Mutating a minibinder against a MarR family regulator

The target, a MarR family transcriptional regulator from Actinomycetes, had this sequence: MQPHWLDEQEQLAWRSYLAASRAIEEAIQGQLQRDADIPHIYYEILVRLSEAPDRMLRMSDLAERSLSSRSRLSHAVSRLEERGWITRRASPDDGRGMLASLTEQGMAAVVKIAPGHVNAVREQIFDRLTPEQVKQLQEIGEAIVGGPVNF

The starting design, a helical minibinder of 76 residues, had this sequence: MKRPITEDQLALLRFAQQMLRRYERRDPDNVEELRRRAERLLALASSNDGDGFREALREFWRFAQRNFPKFFRFLL

Folding the sequences together gives this model.
């Protein structure tokens, strides 16, 4: 049974997407390594907590939003806790679930890292695109995901 | 004795002021209470009241998150 092979344009688009995705991740990880000595996923956890009510989320909610396994997430939170940027405590609701909270130090860390992170994203992506290409990027992402993307 | 303002708290105050200035340009009519709360943060910092500042900062961000949901959007 023959597959439905990509045509020339689809092949170019696919290869371009893969190359761009790699270049972006390398630039972002490089910036976070220089500025904070953390992986990108650790920074994502801090940002999600900063946006949560009372800067607190259940570990299950964090896992659901991040696509990471619960064990990988728990390891990352433990490392962030060692830095004093997150604390954990038992959930009041069931005693077995865990809540992660962003500390004052963790929030200050996000605030200090964010300007360099924004600059890296601008240099790598948005300063290279026209306004039309920025709109198209959003539309393409939403088409692939199957709906609007929420943060 | 009151605990003094920390470096982290000063960084958070500067960030709050920066975000307020940006938000005022986008929503000038609806940020009056947020400005008042930022002024209280500045007053507490000027008096070196770290305990009062910590509490006021928590209330500032809680108010901002609930009433201005886009106020605090960092880039992932």
């Amino acid at each position: 049974m023959q597959p439905h092979w990509l045509d020339e344009q689809e092949q170019l688009a696919w290869r371009s997407y893969l190359a761009a995705s790699r270049a972006i991740e390398e630039a972002i990880q490089g910036q976070l390594q220089r500025d904070a000595d953390i992986p990108h996923i650790y920074y994502e956890i801090l940002v999600r907590l900063s946006e949560a009510p009372d800067r607190m989320l259940r570990m299950s909610d964090l896992a659901e939003r991040s696509l990471s396994s619960r064990s990988r997430l728990s390891h990352a939170v433990s490392r962030l806790e060692e830095r004093g940027w997150i604390t954990r405590r038992a959930s009041p609701d069931d005693g077995r679930g865990m809540l992660a909270s962003l500390t004052e130090q963790g929030m200050a860390a996000v605030v200090k890292i964010a300007p360099g992170h924004v600059n890296a994203v601008r240099e790598q992506i948005f300063d290279r695109l026209t306004p039309e290409q920025v709109k198209q990027l959003q539309e393409i992402g939403e088409a692939i995901v199957g709906g609007p993307v929420n943060f | 004795m009151k605990r003094p303002i920390t470096e982290d708290q000063l960084a958070l105050l500067r960030f709050a002021q920066q975000m307020l200035r940006r938000y005022e340009r986008r929503d000038p009519d609806n940020v009056e209470e947020l400005r008042r709360r930022a002024e209280r943060l500045l007053a507490l910092a000027s008096s070196n009241d770290g305990d009062g500042f910590r509490e006021a900062l928590r209330e500032f961000w809680r108010f901002a998150q609930r009433n201005f949901p886009k106020f605090f959007r960092f880039l992932l």

The site was mostly helical. The binder's first helix lay against the target helix bearing Glu104, Met107, Ala108, Val111 and Lys112, a nonpolar strip with an acid at one end and a base at the other. Its third helix met the target's Ser50 to Arg55 segment, which runs from a helix into a loop. Its fourth helix and tail reached a patch that included the target's Val47, Val110, Ala114, His117 and Phe151.

All structures and effects on binding were computed, not measured. Each trial made one mutation in the reference, meaning the best design up to that point.

Trial 1. When the binder was edited by D8A, it was predicted to bind the target far less strongly. Asp8, on the first helix, had rested against the target's Ala108 and formed a salt bridge with Lys112. Alanine has no charge to pair with lysine, and the variant could not be placed on the target with confidence. The ion pair may have helped to position the helix. The starting design remained the reference.

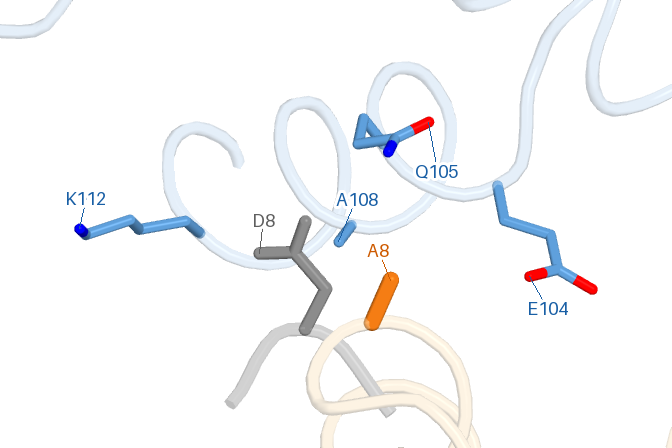
D8A is shown with target residues Glu104, Gln105, Ala108 and Lys112, the old side chain in gray, the new one in orange and the target's residues in blue. The close-ups each come from a single predicted structure, whose polar contacts are dashed; a bond that most other predictions lack is treated as absent in the text.

Trial 2. Bearing the L75Q substitution, the binder was predicted to bind with about unchanged strength. Leu75, on the fourth helix, had lain against the target's His117, Val118 and Val121, whereas glutamine touched only Val118. Since a polar side chain with less packing did about as well, those contacts probably contributed little in this pose. The mutation was not kept.

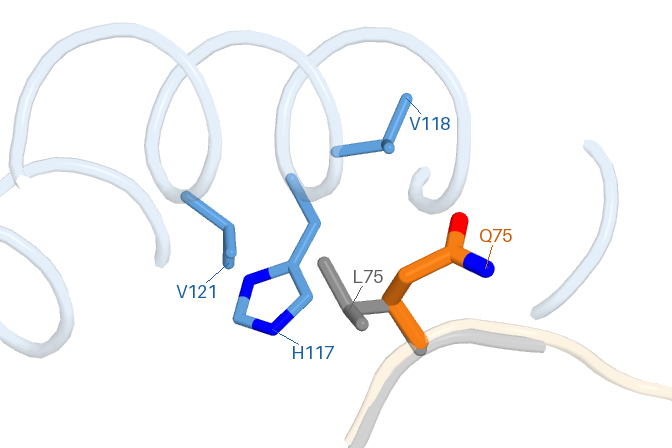
L75Q is shown with the target's His117, Val118 and Val121.

Trial 3. The predicted effect of W61Y on binding was strongly unfavorable. Trp61, on the third helix, had leaned on the target's Arg55, whose side chain offers a hydrocarbon stem as well as a charged tip. Tyrosine is also aromatic, yet no reliable pose emerged. Its hydroxyl may have been poorly accommodated, though there was no dependable model in which to check this. Trp61 stayed.

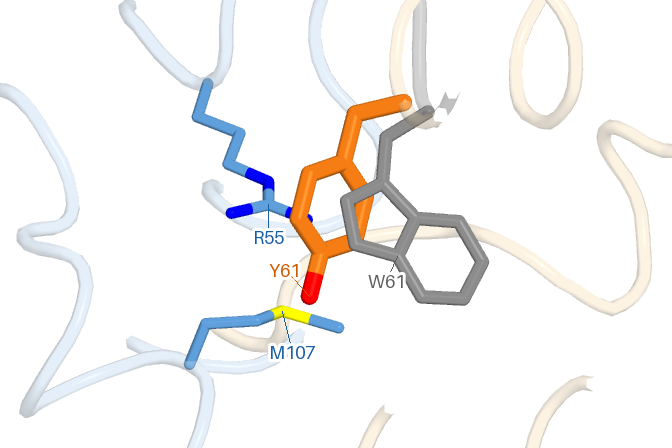
W61Y, laid onto the earlier design's pose, is shown with the target's Arg55 and Met107.

Trial 4. Edited by L12M, the binder was expected to bind about as strongly as before. Leu12, on the first helix, had covered the target's Met107, Ala108 and Val111; the more flexible methionine met only Met107. Elsewhere, binder Phe15 gained Ala114 and Pro115, and Trp61 gained Met107, while Phe72 left Met107 and Gln65 lost its hydrogen bonds to the backbone of Glu51 and Ala52. Gains and losses seemed to cancel, and leucine was retained.

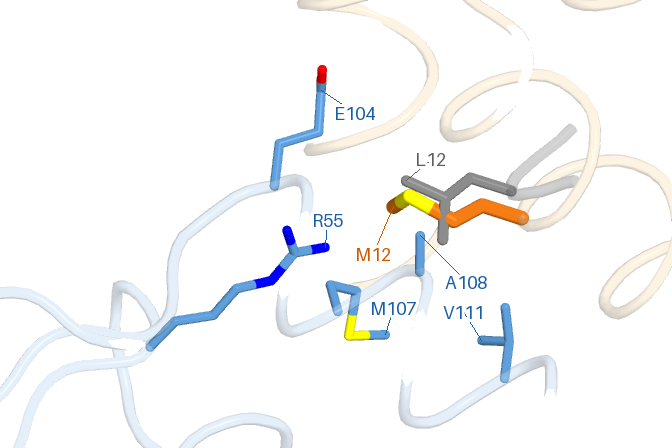
L12M is shown with the target's Arg55, Glu104, Met107, Ala108 and Val111.

Trial 5. With the D8R substitution, the binder's predicted affinity fell sharply. The aspartate that had paired with the target's Lys112 became a long, positive side chain likely to repel it, and the position of the binder became uncertain. Removing the charge and reversing it had now given similar results, which suggested that an acid was needed here. Asp8 was left in place.

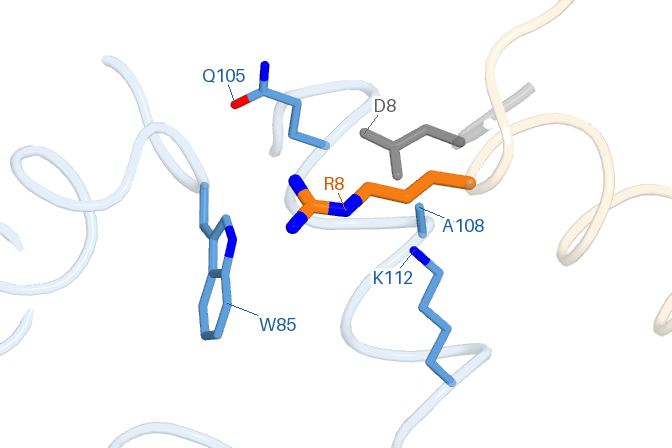
D8R, laid onto the earlier design's pose, is shown with the target's Trp85, Gln105, Ala108 and Lys112.

Trial 6. The computed effect of W61L on binding was favorable. Leucine lay against the target's Arg55 as tryptophan had. Around it, binder Ala11 gained contact with Lys112, Phe15 with Met107 and Phe72 with Glu51, although Gln65 lost its hydrogen bond to the Glu51 backbone. Set beside W61Y, this suggested that the position suited a largely nonpolar side chain, and that a compact one let the helices settle more closely. This variant became the reference.

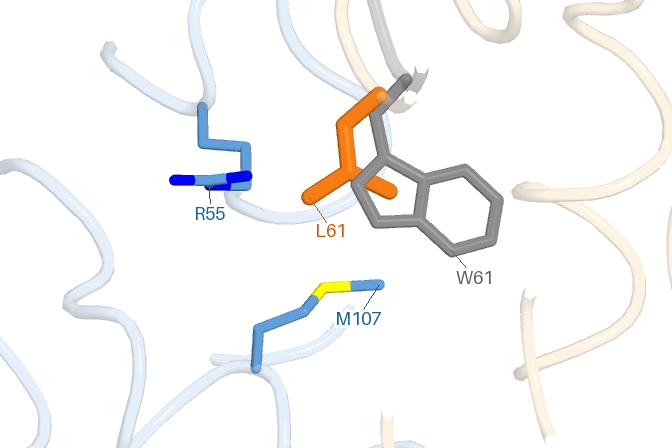
W61L is shown with the target's Arg55 and Met107.

Trial 7. When L75F was introduced, the binder was predicted to bind less strongly. In the new reference, Leu75 sat differently than at the start, against the target's Val47, Val110 and Ala114, with its backbone hydrogen-bonded to Tyr43. Phenylalanine kept all of this and added Met107, and binder Gln65 regained its bond to the Glu51 backbone. The contacts therefore did not explain the decline; the rigid ring may simply have fitted less comfortably. The mutation was dropped.

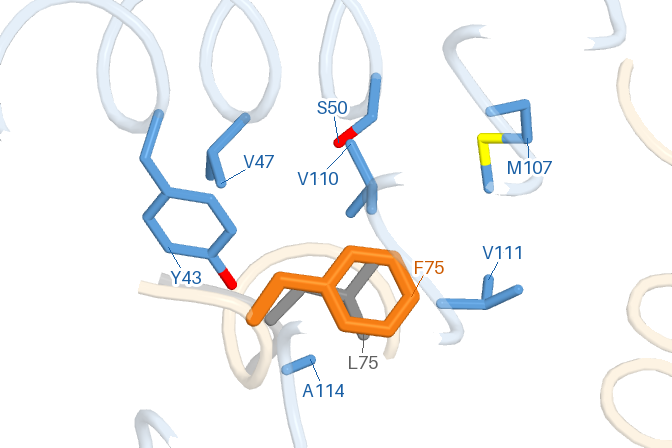
L75F is shown with the target's Tyr43, Val47, Ser50, Met107, Val110, Val111 and Ala114.

Trial 8. Carrying F15Y, the binder was predicted to hold the target much more weakly. Phe15, on the first helix, had pressed against the target's Met107 and Val111. Tyrosine adds only a hydroxyl, but the resulting complex could not be modelled with confidence. A polar group buried against those side chains would give up water without finding a good partner, a plausible cause. The reference was unchanged.

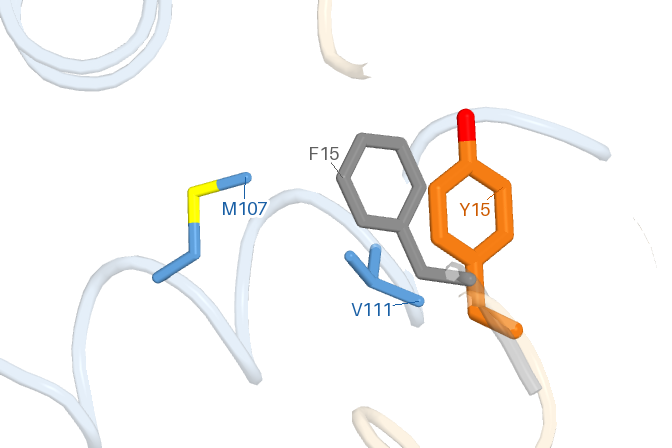
F15Y is shown with the target's Met107 and Val111.

Trial 9. For F72K, the predicted effect on binding was very unfavorable. Phe72, on the fourth helix, had fitted against the target's Glu51 and Met107. Lysine only grazed these residues, Ser50 and Arg55, and formed no salt bridge with the glutamate. Binder Phe74 picked up Val47 and Met107 and Gln65 bonded to the Glu51 backbone, while Leu75 lost Val110. These shifts apparently could not replace the ring's packing, and Phe72 was kept.

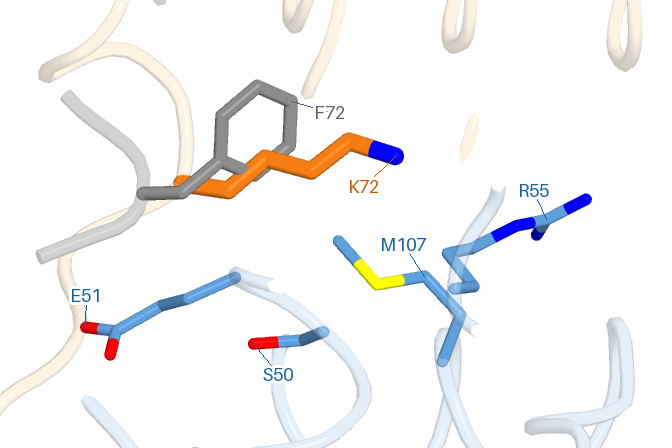
F72K is shown with the target's Ser50, Glu51, Arg55 and Met107.

Trial 10. Edited by F72Y, the binder was expected to bind far less strongly. This mutation preserved the ring that had contacted the target's Glu51 and Met107, yet it gave no trustworthy pose. Taken with the lysine result, it implied that the spot disfavored a polar tip, whether on a chain or on a ring. Phenylalanine again stayed.

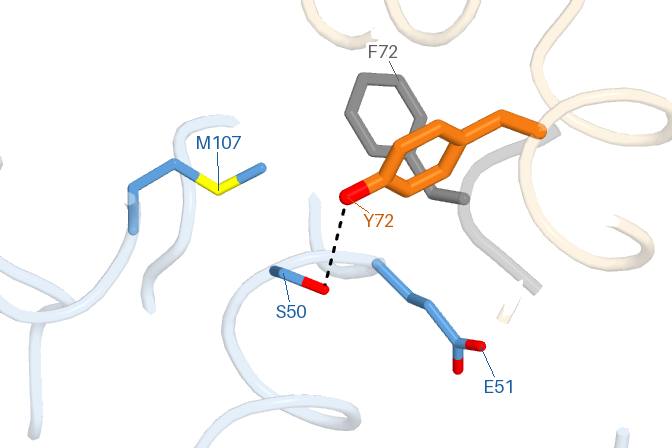
F72Y is shown with the target's Ser50, Glu51 and Met107.

Trial 11. Bearing Q9Y, the binder showed a large drop in predicted affinity. Gln9, on the first helix, had both touched the target's Glu104 and hydrogen-bonded to it. With tyrosine, no clear binding mode was found. A bulky ring probably could not put its hydroxyl where the flexible glutamine had put its amide. The mutation was set aside.

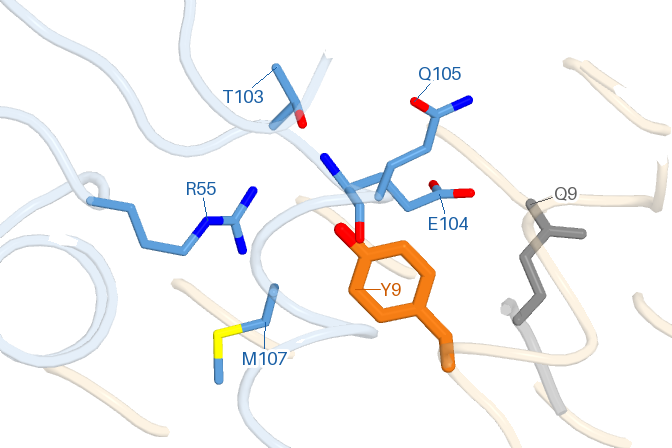
Q9Y, laid onto the earlier design's pose, is shown with the target's Arg55, Thr103, Glu104, Gln105 and Met107.

Trial 12. The modelled effect of Q65H on binding was favorable. In the reference, Gln65 of the third helix only brushed the target's Glu51, Ala52 and Pro53. Histidine hydrogen-bonded to the backbone of Ser50 and lay against Glu51, Ala52 and Arg55. Backbone carbonyls are often free at the end of a helix, and the imidazole seemed to suit this spot by offering both a donor and a flat packing face. The W61L/Q65H design became the reference.

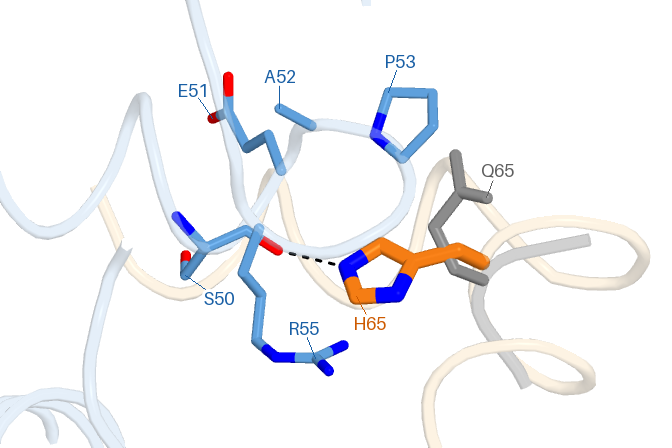
Q65H is shown with the target's Ser50, Glu51, Ala52, Pro53 and Arg55.

Trial 13. When edited by R73V, the binder was predicted to bind much less strongly. Arg73, on the fourth helix, lay against the target's Glu51 and Phe151, though its initial salt bridge to Glu51 was absent in this reference. Valine reached only Phe151, and the neighboring binder residue Phe74 lost its own contact with that ring. The short, branched side chain probably lacked the reach, and perhaps the charge, that suited this position. Arginine was retained.

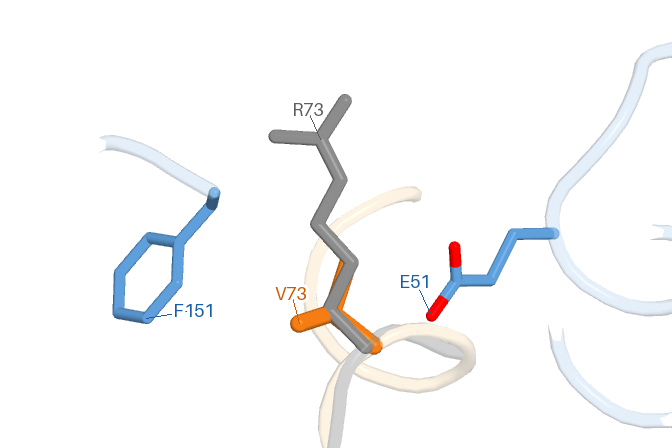
R73V is shown with the target's Glu51 and Phe151.

Trial 14. With R73A, the binder's computed affinity was far lower. Alanine removed nearly all of the side chain that had spanned the target's Glu51 and Phe151, and the binder had no convincing placement. Because alanine favors helices, valine's poor helix-forming tendency was unlikely to be the whole explanation for the previous result. Loss of the long, basic side chain fitted both, and the reference stood.

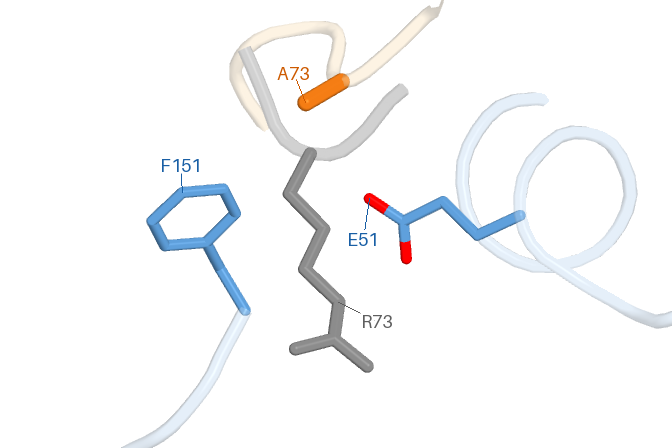
R73A is shown with the target's Glu51 and Phe151.

Trial 15. The predicted effect of R54S on binding was favorable. Arg54, on the third helix, had formed a salt bridge with the target's Glu104. Serine made a hydrogen bond to the same residue, and binder Leu12 gained contact with it too. An exposed salt bridge can be worth little once a long side chain is immobilized, and the small hydroxyl may have allowed a closer approach. The mutation was carried into the reference.

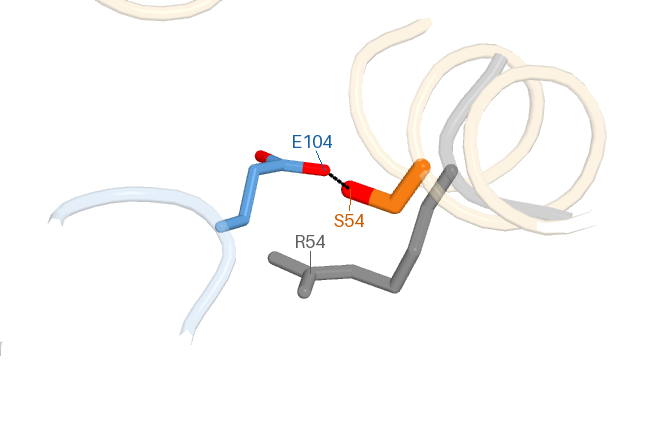
R54S is shown with the target's Glu104.

Trial 16. Edited by F15N, the binder was predicted to bind far less strongly. A small, polar amide replaced the ring that had covered the target's Met107 and Val111, and the model gave no dependable arrangement of the complex. Together with F15Y, this suggested that the patch called for a wholly nonpolar partner. Phe15 was kept.

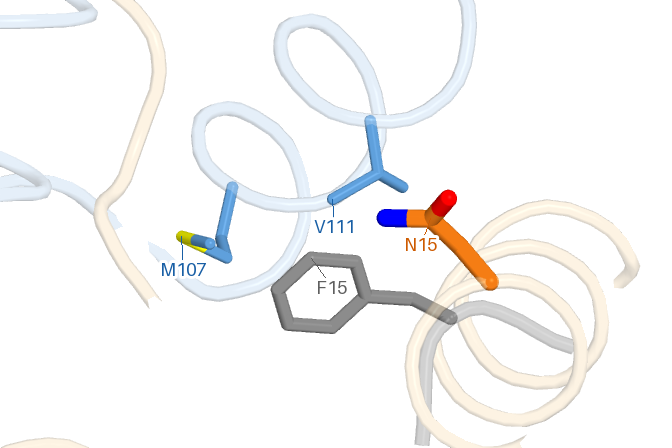
F15N, laid onto the earlier design's pose, is shown with the target's Met107 and Val111.

The best design overall carried R54S/W61L/Q65H, all on the third helix. It was predicted to bind far better than the starting design, and its interface was modelled with confidence. Its sequence was: MKRPITEDQLALLRFAQQMLRRYERRDPDNVEELRRRAERLLALASSNDGDGFSEALREFLRFAHRNFPKFFRFLL

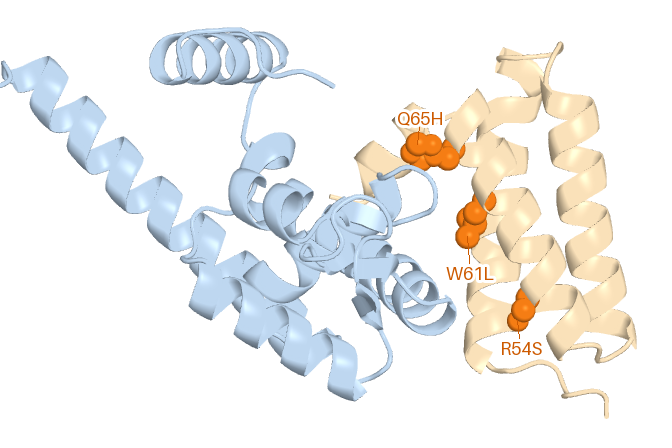
The whole final complex is shown with the target in pale blue, the binder in pale orange and the side chains that differ from the start as orange spheres.

The predictions favored a binder that covered the target's Met107 and Val111 with nonpolar side chains: phenylalanine at positions 15 and 72, and leucine at 12, where methionine did about as well. At the ends of this strip, they favored Asp8 paired with the target's Lys112, and Gln9 and a small Ser54 hydrogen-bonded to its Glu104. Along the target's loop, they favored a compact Leu61 against Arg55, and His65, which in the final model bonded to the backbone of Glu51. Position 73 did best with a long, basic arginine beside the target's Phe151. Binder Arg62 also formed a salt bridge with the target's Asp54, but was never varied.

The changes to avoid, according to the predictions, were polar groups at binder positions 15 and 72, even a single hydroxyl; tyrosine at 9 or 61; loss or reversal of the charge at 8; a short side chain at 73; and, less severely, phenylalanine in place of Leu75.